# Substitutions in a minibinder against a TumE family protein

A histidine in a target loop is met by both of the first two helices of this 79-residue minibinder. The target is a toxin-antitoxin system TumE family protein from Bacillales, possibly a single domain of it.

Target sequence: MDVREGDSTSRASTMYAQRKTLLLVDGSKLFVHERLEKNRIDFYQYDWVTANDKSILKFHSEPHEDVDYQTATEPHHIHPPEAAKLTNKDRLANRYHQDLFSIIEFIRLHILAKSVT

Starting binder: HRLSKREVRYVRRYIERVVSAYLNAEGEGEYDPDLGRYLTPAEEAERFFAVMFEVINVSDQVIEIYEEVFKAQVAAAAQ

The predicted pose of the binder on its target:
């Protein structure tokens, strides 16, 4: 796993915002954007993508005013890929995966599931 | 190949934390217009794991761990 400066927008980190790209051992990437305020994550976007930038899962904390786009965990939500959508809604409630550590836990499960031979 | 004992412990603990987060959530669950009702906490957990299993290749052993944990925690929540 390698760490590169900048998230999916290619903007670099600042004093108040972490922006990194994690290059994972399976060739996938995790774009990380976090902003801290008062020792808490004020805002996050964790975008897990293929080597070709095709979305696998996205974990966002952006609020939506339109009720049709809100989840039960507003402002937290998950964007599944098109093939995995279970309803007409584009988003799932997110009750656990709200920090980088929990996203890394999830990706480690994926890596463990890749049995060799 | 089978997960090591340490790997099984990791997977089980991770799944326990995720399932617990969904089952212990307060307030109304997600509304499902196709069902015409709000999802139960268990149904929300099932939907997350269905998406997870669709997007990652998990071994049958991981699926078995998930089913075992989910059944136990749902039963505990029902008492």
């Amino acid at each position: 796993m390698d760490v590169r400066e900048g998230d999916s927008t290619s903007r670099a980190s600042t004093m108040y915002a972490q922006r990194k790209t994690l290059l994972l051992v399976d060739g996938s990437k995790l774009f990380v954007h976090e902003r801290l305020e008062k020792n808490r994550i004020d805002f996050y976007q964790y975008d897990w993508v293929t080597a070709n930038d095709k979305s696998i899962l996205k974990f966002h904390s952006e609020p939506h005013e339109d009720v049709d786009y809100q989840t039960a965990t507003e402002p937290h939500h998950i964007h599944p890929p098109e093939a995995a959508k279970l309803t007409n809604k584009d988003r799932l409630a997110n009750r656990y995966h709200q920090d980088l550590f929990s996203i890394i836990e999830f990706i480690r499960l994926h890596i463990l599931a890749k049995s060799v031979t | 190949h089978r997960l090591s004992k340490r790997e099984v412990r990791y997977v089980r603990r991770y799944i326990e934390r995720v399932v617990s987060a969904y089952l212990n959530a307060e307030g109304e669950g997600e509304y499902d217009p196709d069902l015409g009702r709000y999802l139960t906490p268990a149904e929300e957990a099932e939907r997350f794991f269905a998406v997870m299993f669709e997007v990652i290749n998990v071994s049958d052993q991981v699926i078995e761990i998930y089913e075992e944990v989910f059944k136990a925690q749902v039963a505990a929540a029902a008492q």

Binder helix 1 lies against the target's His97, Tyr96 and helical residues from Glu105 to Leu112, while helix 2 reaches Trp48, Leu57 and Leu92. All structures and binding outcomes here come from computation, not measurement.

Each variant is compared with the baseline, the best design so far. Substituted residues always belong to the binder, and the partners they touch belong to the target.

## Y10W+E54K

Tyr10 in helix 1 hydrogen-bonds to the Glu105 backbone and rests on Arg108 and Leu112. Glu54 in helix 2 grazes Ala84. What happens with tryptophan and lysine?

Prediction: The pair is computed to be favorable and becomes the baseline. Trp10 gives up the hydrogen bond but covers Glu105, Arg108, Leu109 and Leu112, while Lys54 settles against Ala84. The broader ring plausibly suits this helical surface, though either substitution could be responsible.

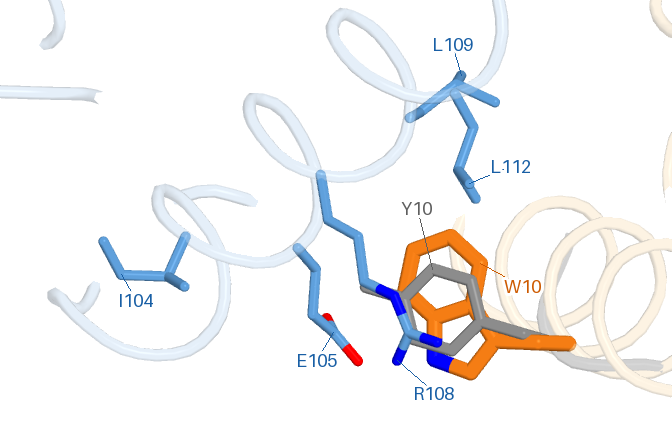
Y10W beside target Glu105, Arg108, Leu109 and Leu112, with the old side chain gray, the new one orange and target residues blue. Only one of the repeated predictions is pictured each time, with dashes for its possible hydrogen bonds; the discussion ignores those that don't recur across predictions.

## E30V+I56W

Loop residue Glu30 touches Thr71, Ala72 and Ala93, with a hydrogen bond to the Ala72 backbone and a salt bridge to Lys89. Ile56 in helix 2 nestles among Trp48, Phe106, Leu109 and His110. How do valine and tryptophan compare?

Prediction: This variant is a poorer predicted binder. Val30 keeps only Ala93, and Trp56 only Trp48 and His110. Lost polar bonds, a ring too bulky for its niche, or both may be to blame.

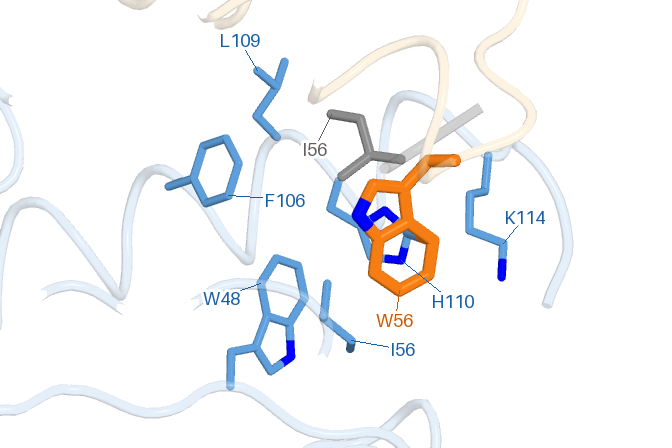
I56W among target Trp48, Phe106, Leu109 and His110.

## R17L+A25S

Arg17 in helix 1 lies on Tyr96, hydrogen-bonds to it and pairs with Glu105. Loop residue Ala25 touches Arg95. What follows from leucine and serine?

Prediction: Computed binding is about the same, and the baseline stays. Leu17 still meets Tyr96, and Ser25 still meets Arg95. The arginine's polar bonds appear dispensable, perhaps because water competes for them.

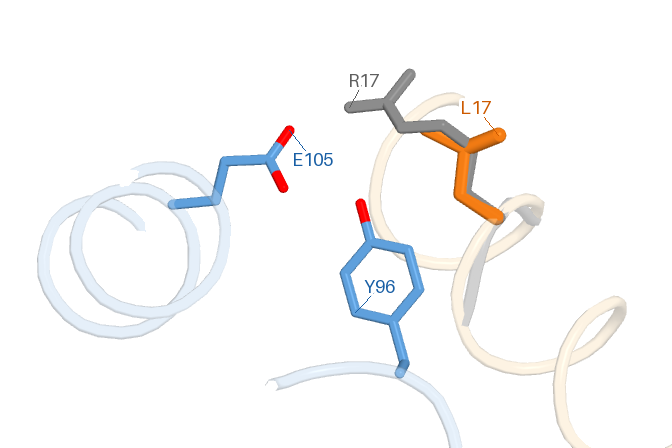
R17L near target Tyr96 and Glu105.

## Y14A+E30M

Tyr14 in helix 1 hydrogen-bonds to His97 and presses on Glu105 and Leu109. Glu30 bonds to Ala72 and Lys89. What do alanine and methionine do here?

Prediction: The substitutions are expected to hurt. Ala14 has no lasting target contact. Met30 still touches Thr71, Ala72 and Ala93 but makes neither polar bond. Removing the ring probably leaves a gap, although its cost cannot be separated from that of losing the glutamate.

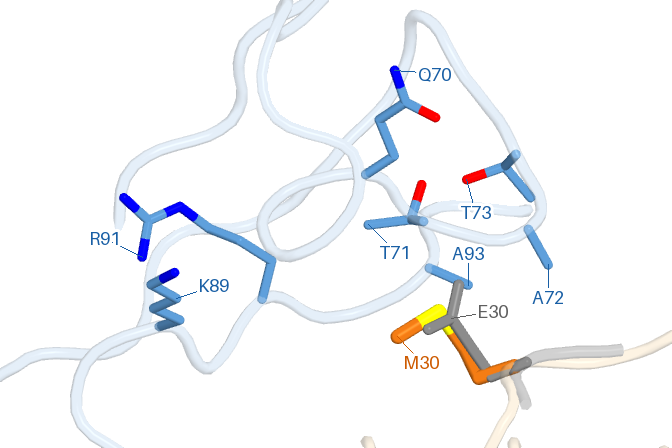
E30M near target Thr71, Ala72, Lys89 and Ala93.

## E44I

Glu44 in helix 2 forms a salt bridge with Arg95. How does a nonpolar isoleucine fare?

Prediction: The predicted effect is neutral, so the baseline stands. Ile44 leans on Arg95, and binder Tyr22 gains hydrogen bonds with that arginine, while binder Glu30 loses its bond to Ala72. These shifts may offset one another, or the salt bridge may contribute little.

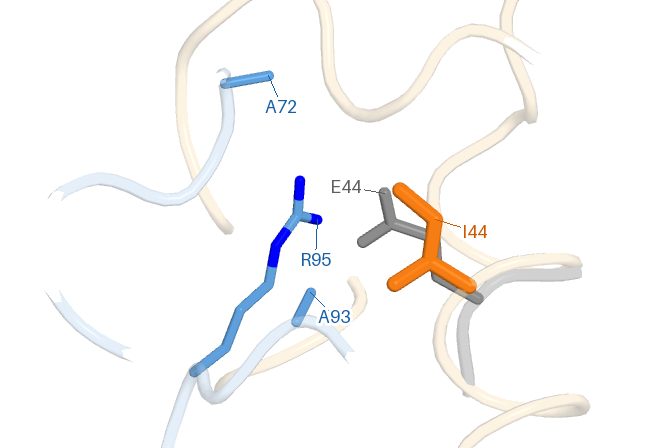
E44I beside target Ala72, Ala93 and Arg95.

## R47I+V51F

In helix 2, Arg47 rests on Leu86, and Val51 on Leu86 and Leu92. What is the effect of isoleucine and phenylalanine?

Prediction: Together they are predicted to weaken binding. Ile47 only brushes Leu92, while Phe51 reaches Leu57, Ile78, Pro80 and Leu92. Both leave Leu86, as does binder Ala50. Uncovering that leucine or crowding the helix may outweigh the ring's new contacts.

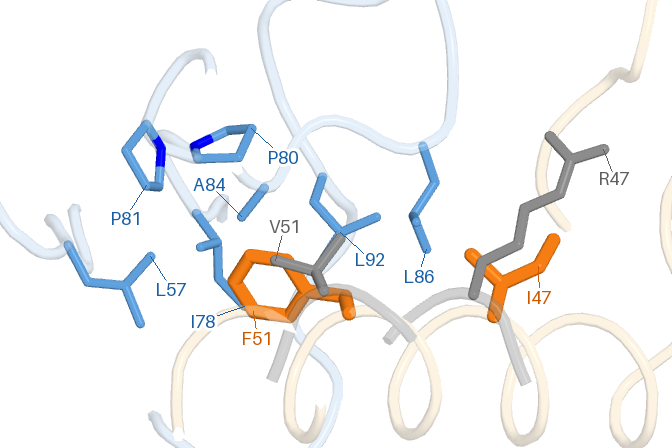
V51F and R47I with target Leu57, Ile78, Pro80, Leu86 and Leu92.

## V55A+N57H

Val55 in helix 2 touches Leu57 and Pro81, and loop residue Asn57 skims Ala113. Do alanine and histidine make a difference?

Prediction: Little change is expected, and neither is kept. Ala55 retains both partners, suggesting that a methyl group suffices here. His57 only grazes Ala113 and Lys114.

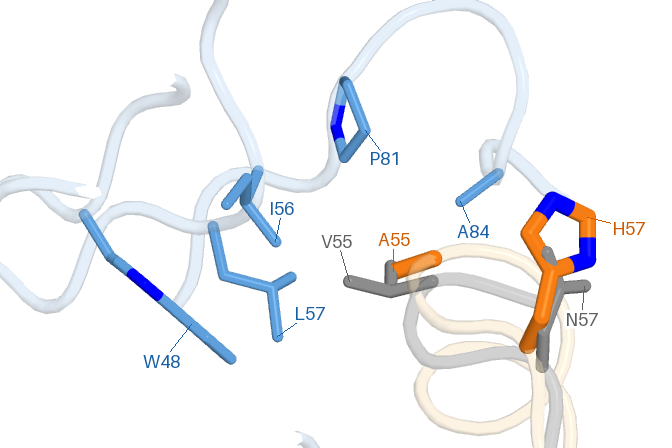
V55A and N57H with target Trp48, Leu57 and Pro81.

## H1Q

At the binder's N-terminus, His1 makes glancing contact with Ser115. What does glutamine do?

Prediction: Predicted binding is essentially unchanged, as is the baseline. Gln1 finds no stable partner, and there seems to have been little to lose.

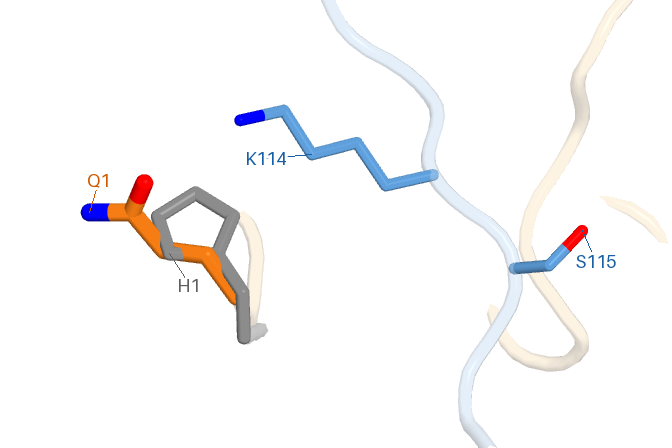
H1Q near target Lys114 and Ser115.

## E26Q+N57M

Loop residues Glu26 and Asn57 lightly brush Arg95 and Ala113, respectively. How does the binder respond to glutamine and methionine?

Prediction: The pair is computed to be neutral and is not retained. Both contacts remain faint, consistent with positions at the rim of the interface.

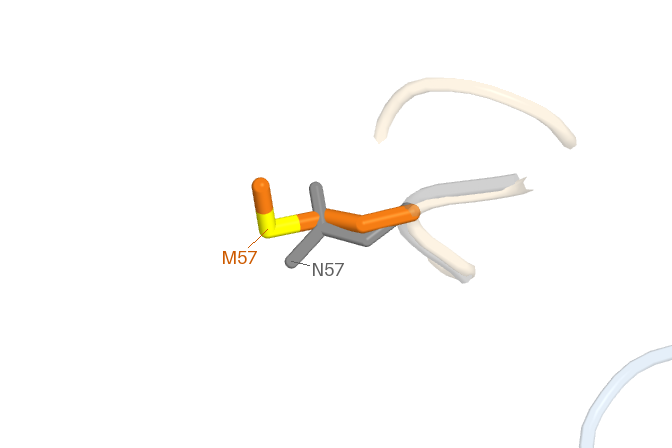
N57M, with no target residue close enough to be drawn.

## Y14F

Tyr14 lies against Glu105 and Leu109 and hydrogen-bonds to His97. What happens when only its hydroxyl is removed?

Prediction: The computed effect is negative. Phe14 keeps both packing partners and adds Phe106, but cannot bond to His97. This single substitution points to the hydrogen bond as valuable, a reading that also fits the earlier alanine variant.

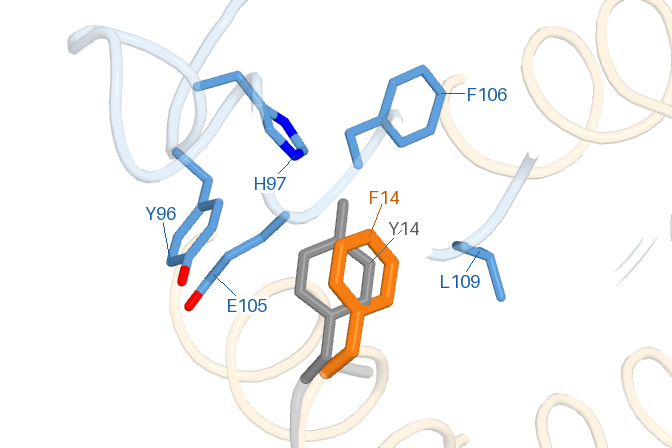
Y14F with target His97, Glu105, Phe106 and Leu109.

## W10M+V18Q

In helix 1, Trp10 spans Glu105, Arg108, Leu109 and Leu112, while Val18 sits on Tyr96 and His97. How do methionine and glutamine perform?

Prediction: This is a much poorer predicted binder. Met10 holds only Leu109. Gln18 keeps both partners but places a polar amide against their rings. Binder Glu30 also loses its salt bridge, and binder Arg47 and Ala50 leave Leu86. Reduced coverage at position 10 is a likely contributor, though neither substitution is tested alone.

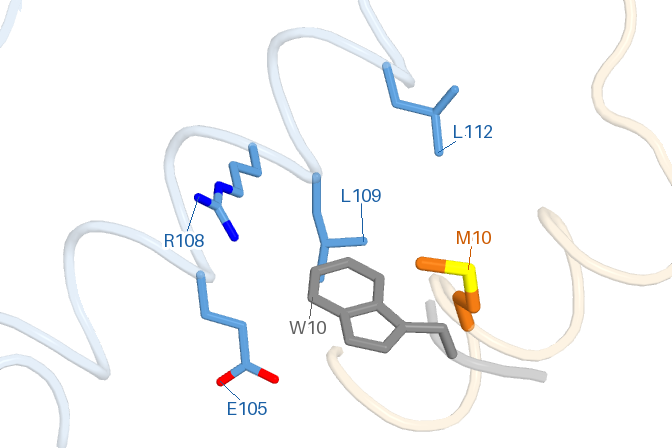
W10M against target Glu105, Arg108, Leu109 and Leu112.

## G29L+S59P

Gly29 barely reaches Ala72 and Arg95, and Ser59 touches Val116. Both are in binder loops. What comes of leucine and proline?

Prediction: The pair is predicted to strengthen binding and joins the baseline. Pro59 contacts Ala113 as well as Val116, while Leu29 remains peripheral. Binder Tyr14 gains Tyr96, and the backbone of binder Glu28 bonds to Arg95. Both substitutions restrict backbone motion, so steadier loops may add to the extra packing.

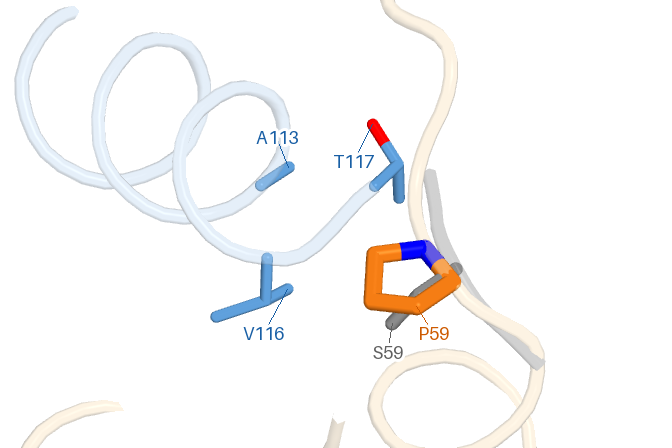
S59P beside target Ala113, Val116 and Thr117.

## E44Y+N57D

Glu44 pairs with Arg95, and Asn57 lies just within reach of Ala113. What do tyrosine and aspartate bring?

Prediction: They are expected neither to help nor to hurt, and are set aside. Tyr44 trades the salt bridge for packing on Ala93 and a hydrogen bond to its backbone. Asp57 has no persistent contact. Both positions again appear tolerant.

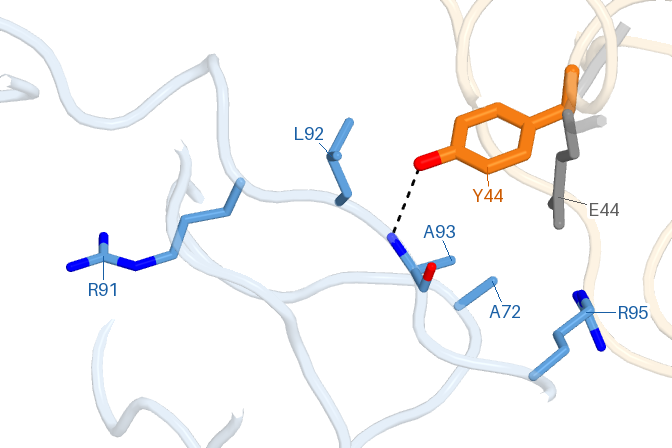
E44Y near target Ala72, Ala93 and Arg95.

## A77L

Ala77 in helix 3 makes no regular contact with the target. What does leucine do there?

Prediction: The substitution is expected to help and enters the baseline. Leu77 also stays clear of the target, and binder Ala50 and Met52 lose contact with Leu86 and Leu109, respectively. The contacts do not explain the gain; an effect on the binder's own fold is one possibility.

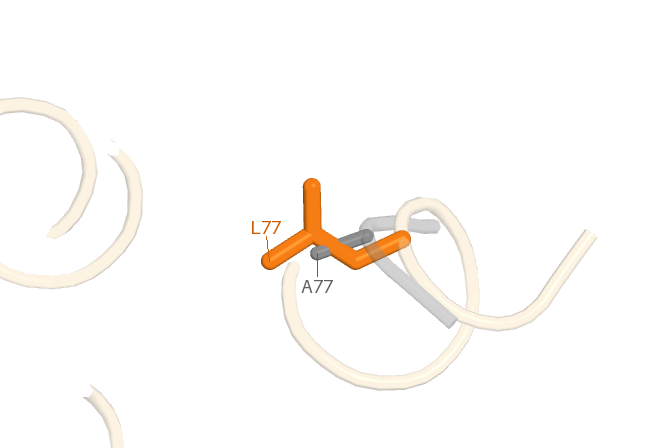
A77L, with no target residue near enough to appear.

## H1Y+F48M

In the current baseline, the His1 backbone hydrogen-bonds to Thr117. Phe48 in helix 2 presses on Leu92 and His97. What results from tyrosine and methionine?

Prediction: The combination is computed to be strongly unfavorable. Tyr1 touches Val116 without the Thr117 bonds, and Met48 exchanges both partners for Ile78. Losing a rigid ring against His97 is a plausible cause, but position 1 may share the blame, since its earlier neutral test began without those bonds.

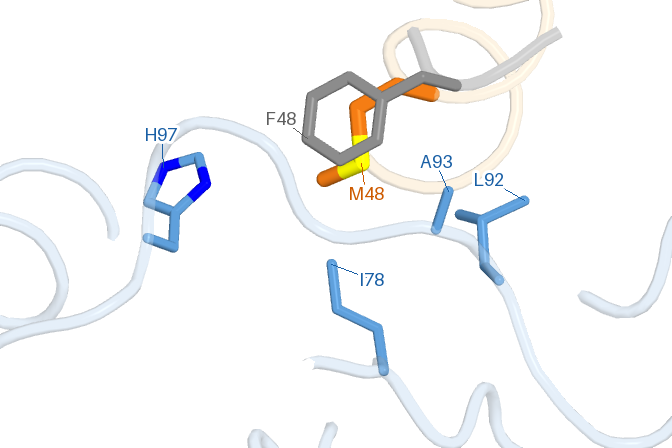
F48M with target Ile78, Leu92 and His97.

## A50P

Ala50, within helix 2, just grazes Leu86. How does proline compare?

Prediction: It is predicted to weaken binding and is not kept. Pro50 still grazes Leu86, but binder Arg47 loses that leucine and binder Glu28 stops packing on Ala72. Proline lacks the amide hydrogen needed for helical bonding, so it probably distorts the helix.

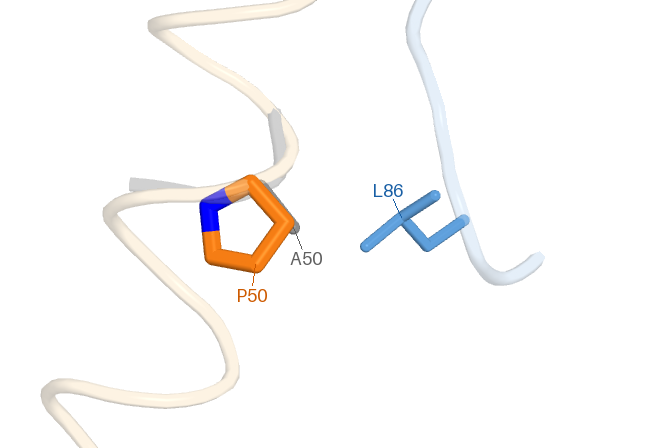
A50P beside target Leu86.

## What the target wants from a binder

The best design carries Y10W+E54K+G29L+S59P+A77L. It is a far better predicted binder than the starting design, and its interface is modelled with confidence.

Final binder: HRLSKREVRWVRRYIERVVSAYLNAEGELEYDPDLGRYLTPAEEAERFFAVMFKVINVPDQVIEIYEEVFKAQVAALAQ

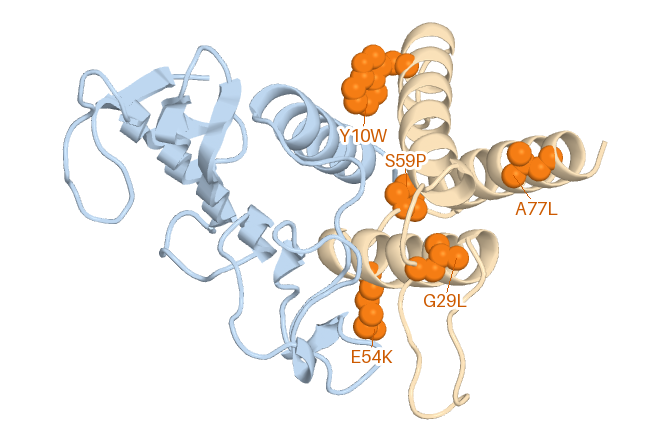
The final complex, with the target pale blue, the binder pale orange and side chains that differ from the start as orange spheres.

The predictions favor three aromatic binder residues: a broad tryptophan at 10 over the target's Glu105 to Leu112 surface, a tyrosine at 14 bonding to target His97, and a phenylalanine at 48 against target Leu92 and His97. Only the tyrosine is supported by a single substitution.

On evidence from paired changes, they also favor moderately sized nonpolar residues at binder positions 18, 51 and 56, glutamate at 30 near target Lys89, and proline at 59 against target Ala113 and Val116. Lys54, Leu29 and Leu77 accompany predicted gains in the binder, for less certain reasons. Binder positions 17, 25, 26, 44, 55 and 57 tolerate the replacements tried.

The computed results argue against shrinking the three aromatics, placing bulky rings at binder positions 51 or 56, removing the charge at 30, or putting proline inside helix 2.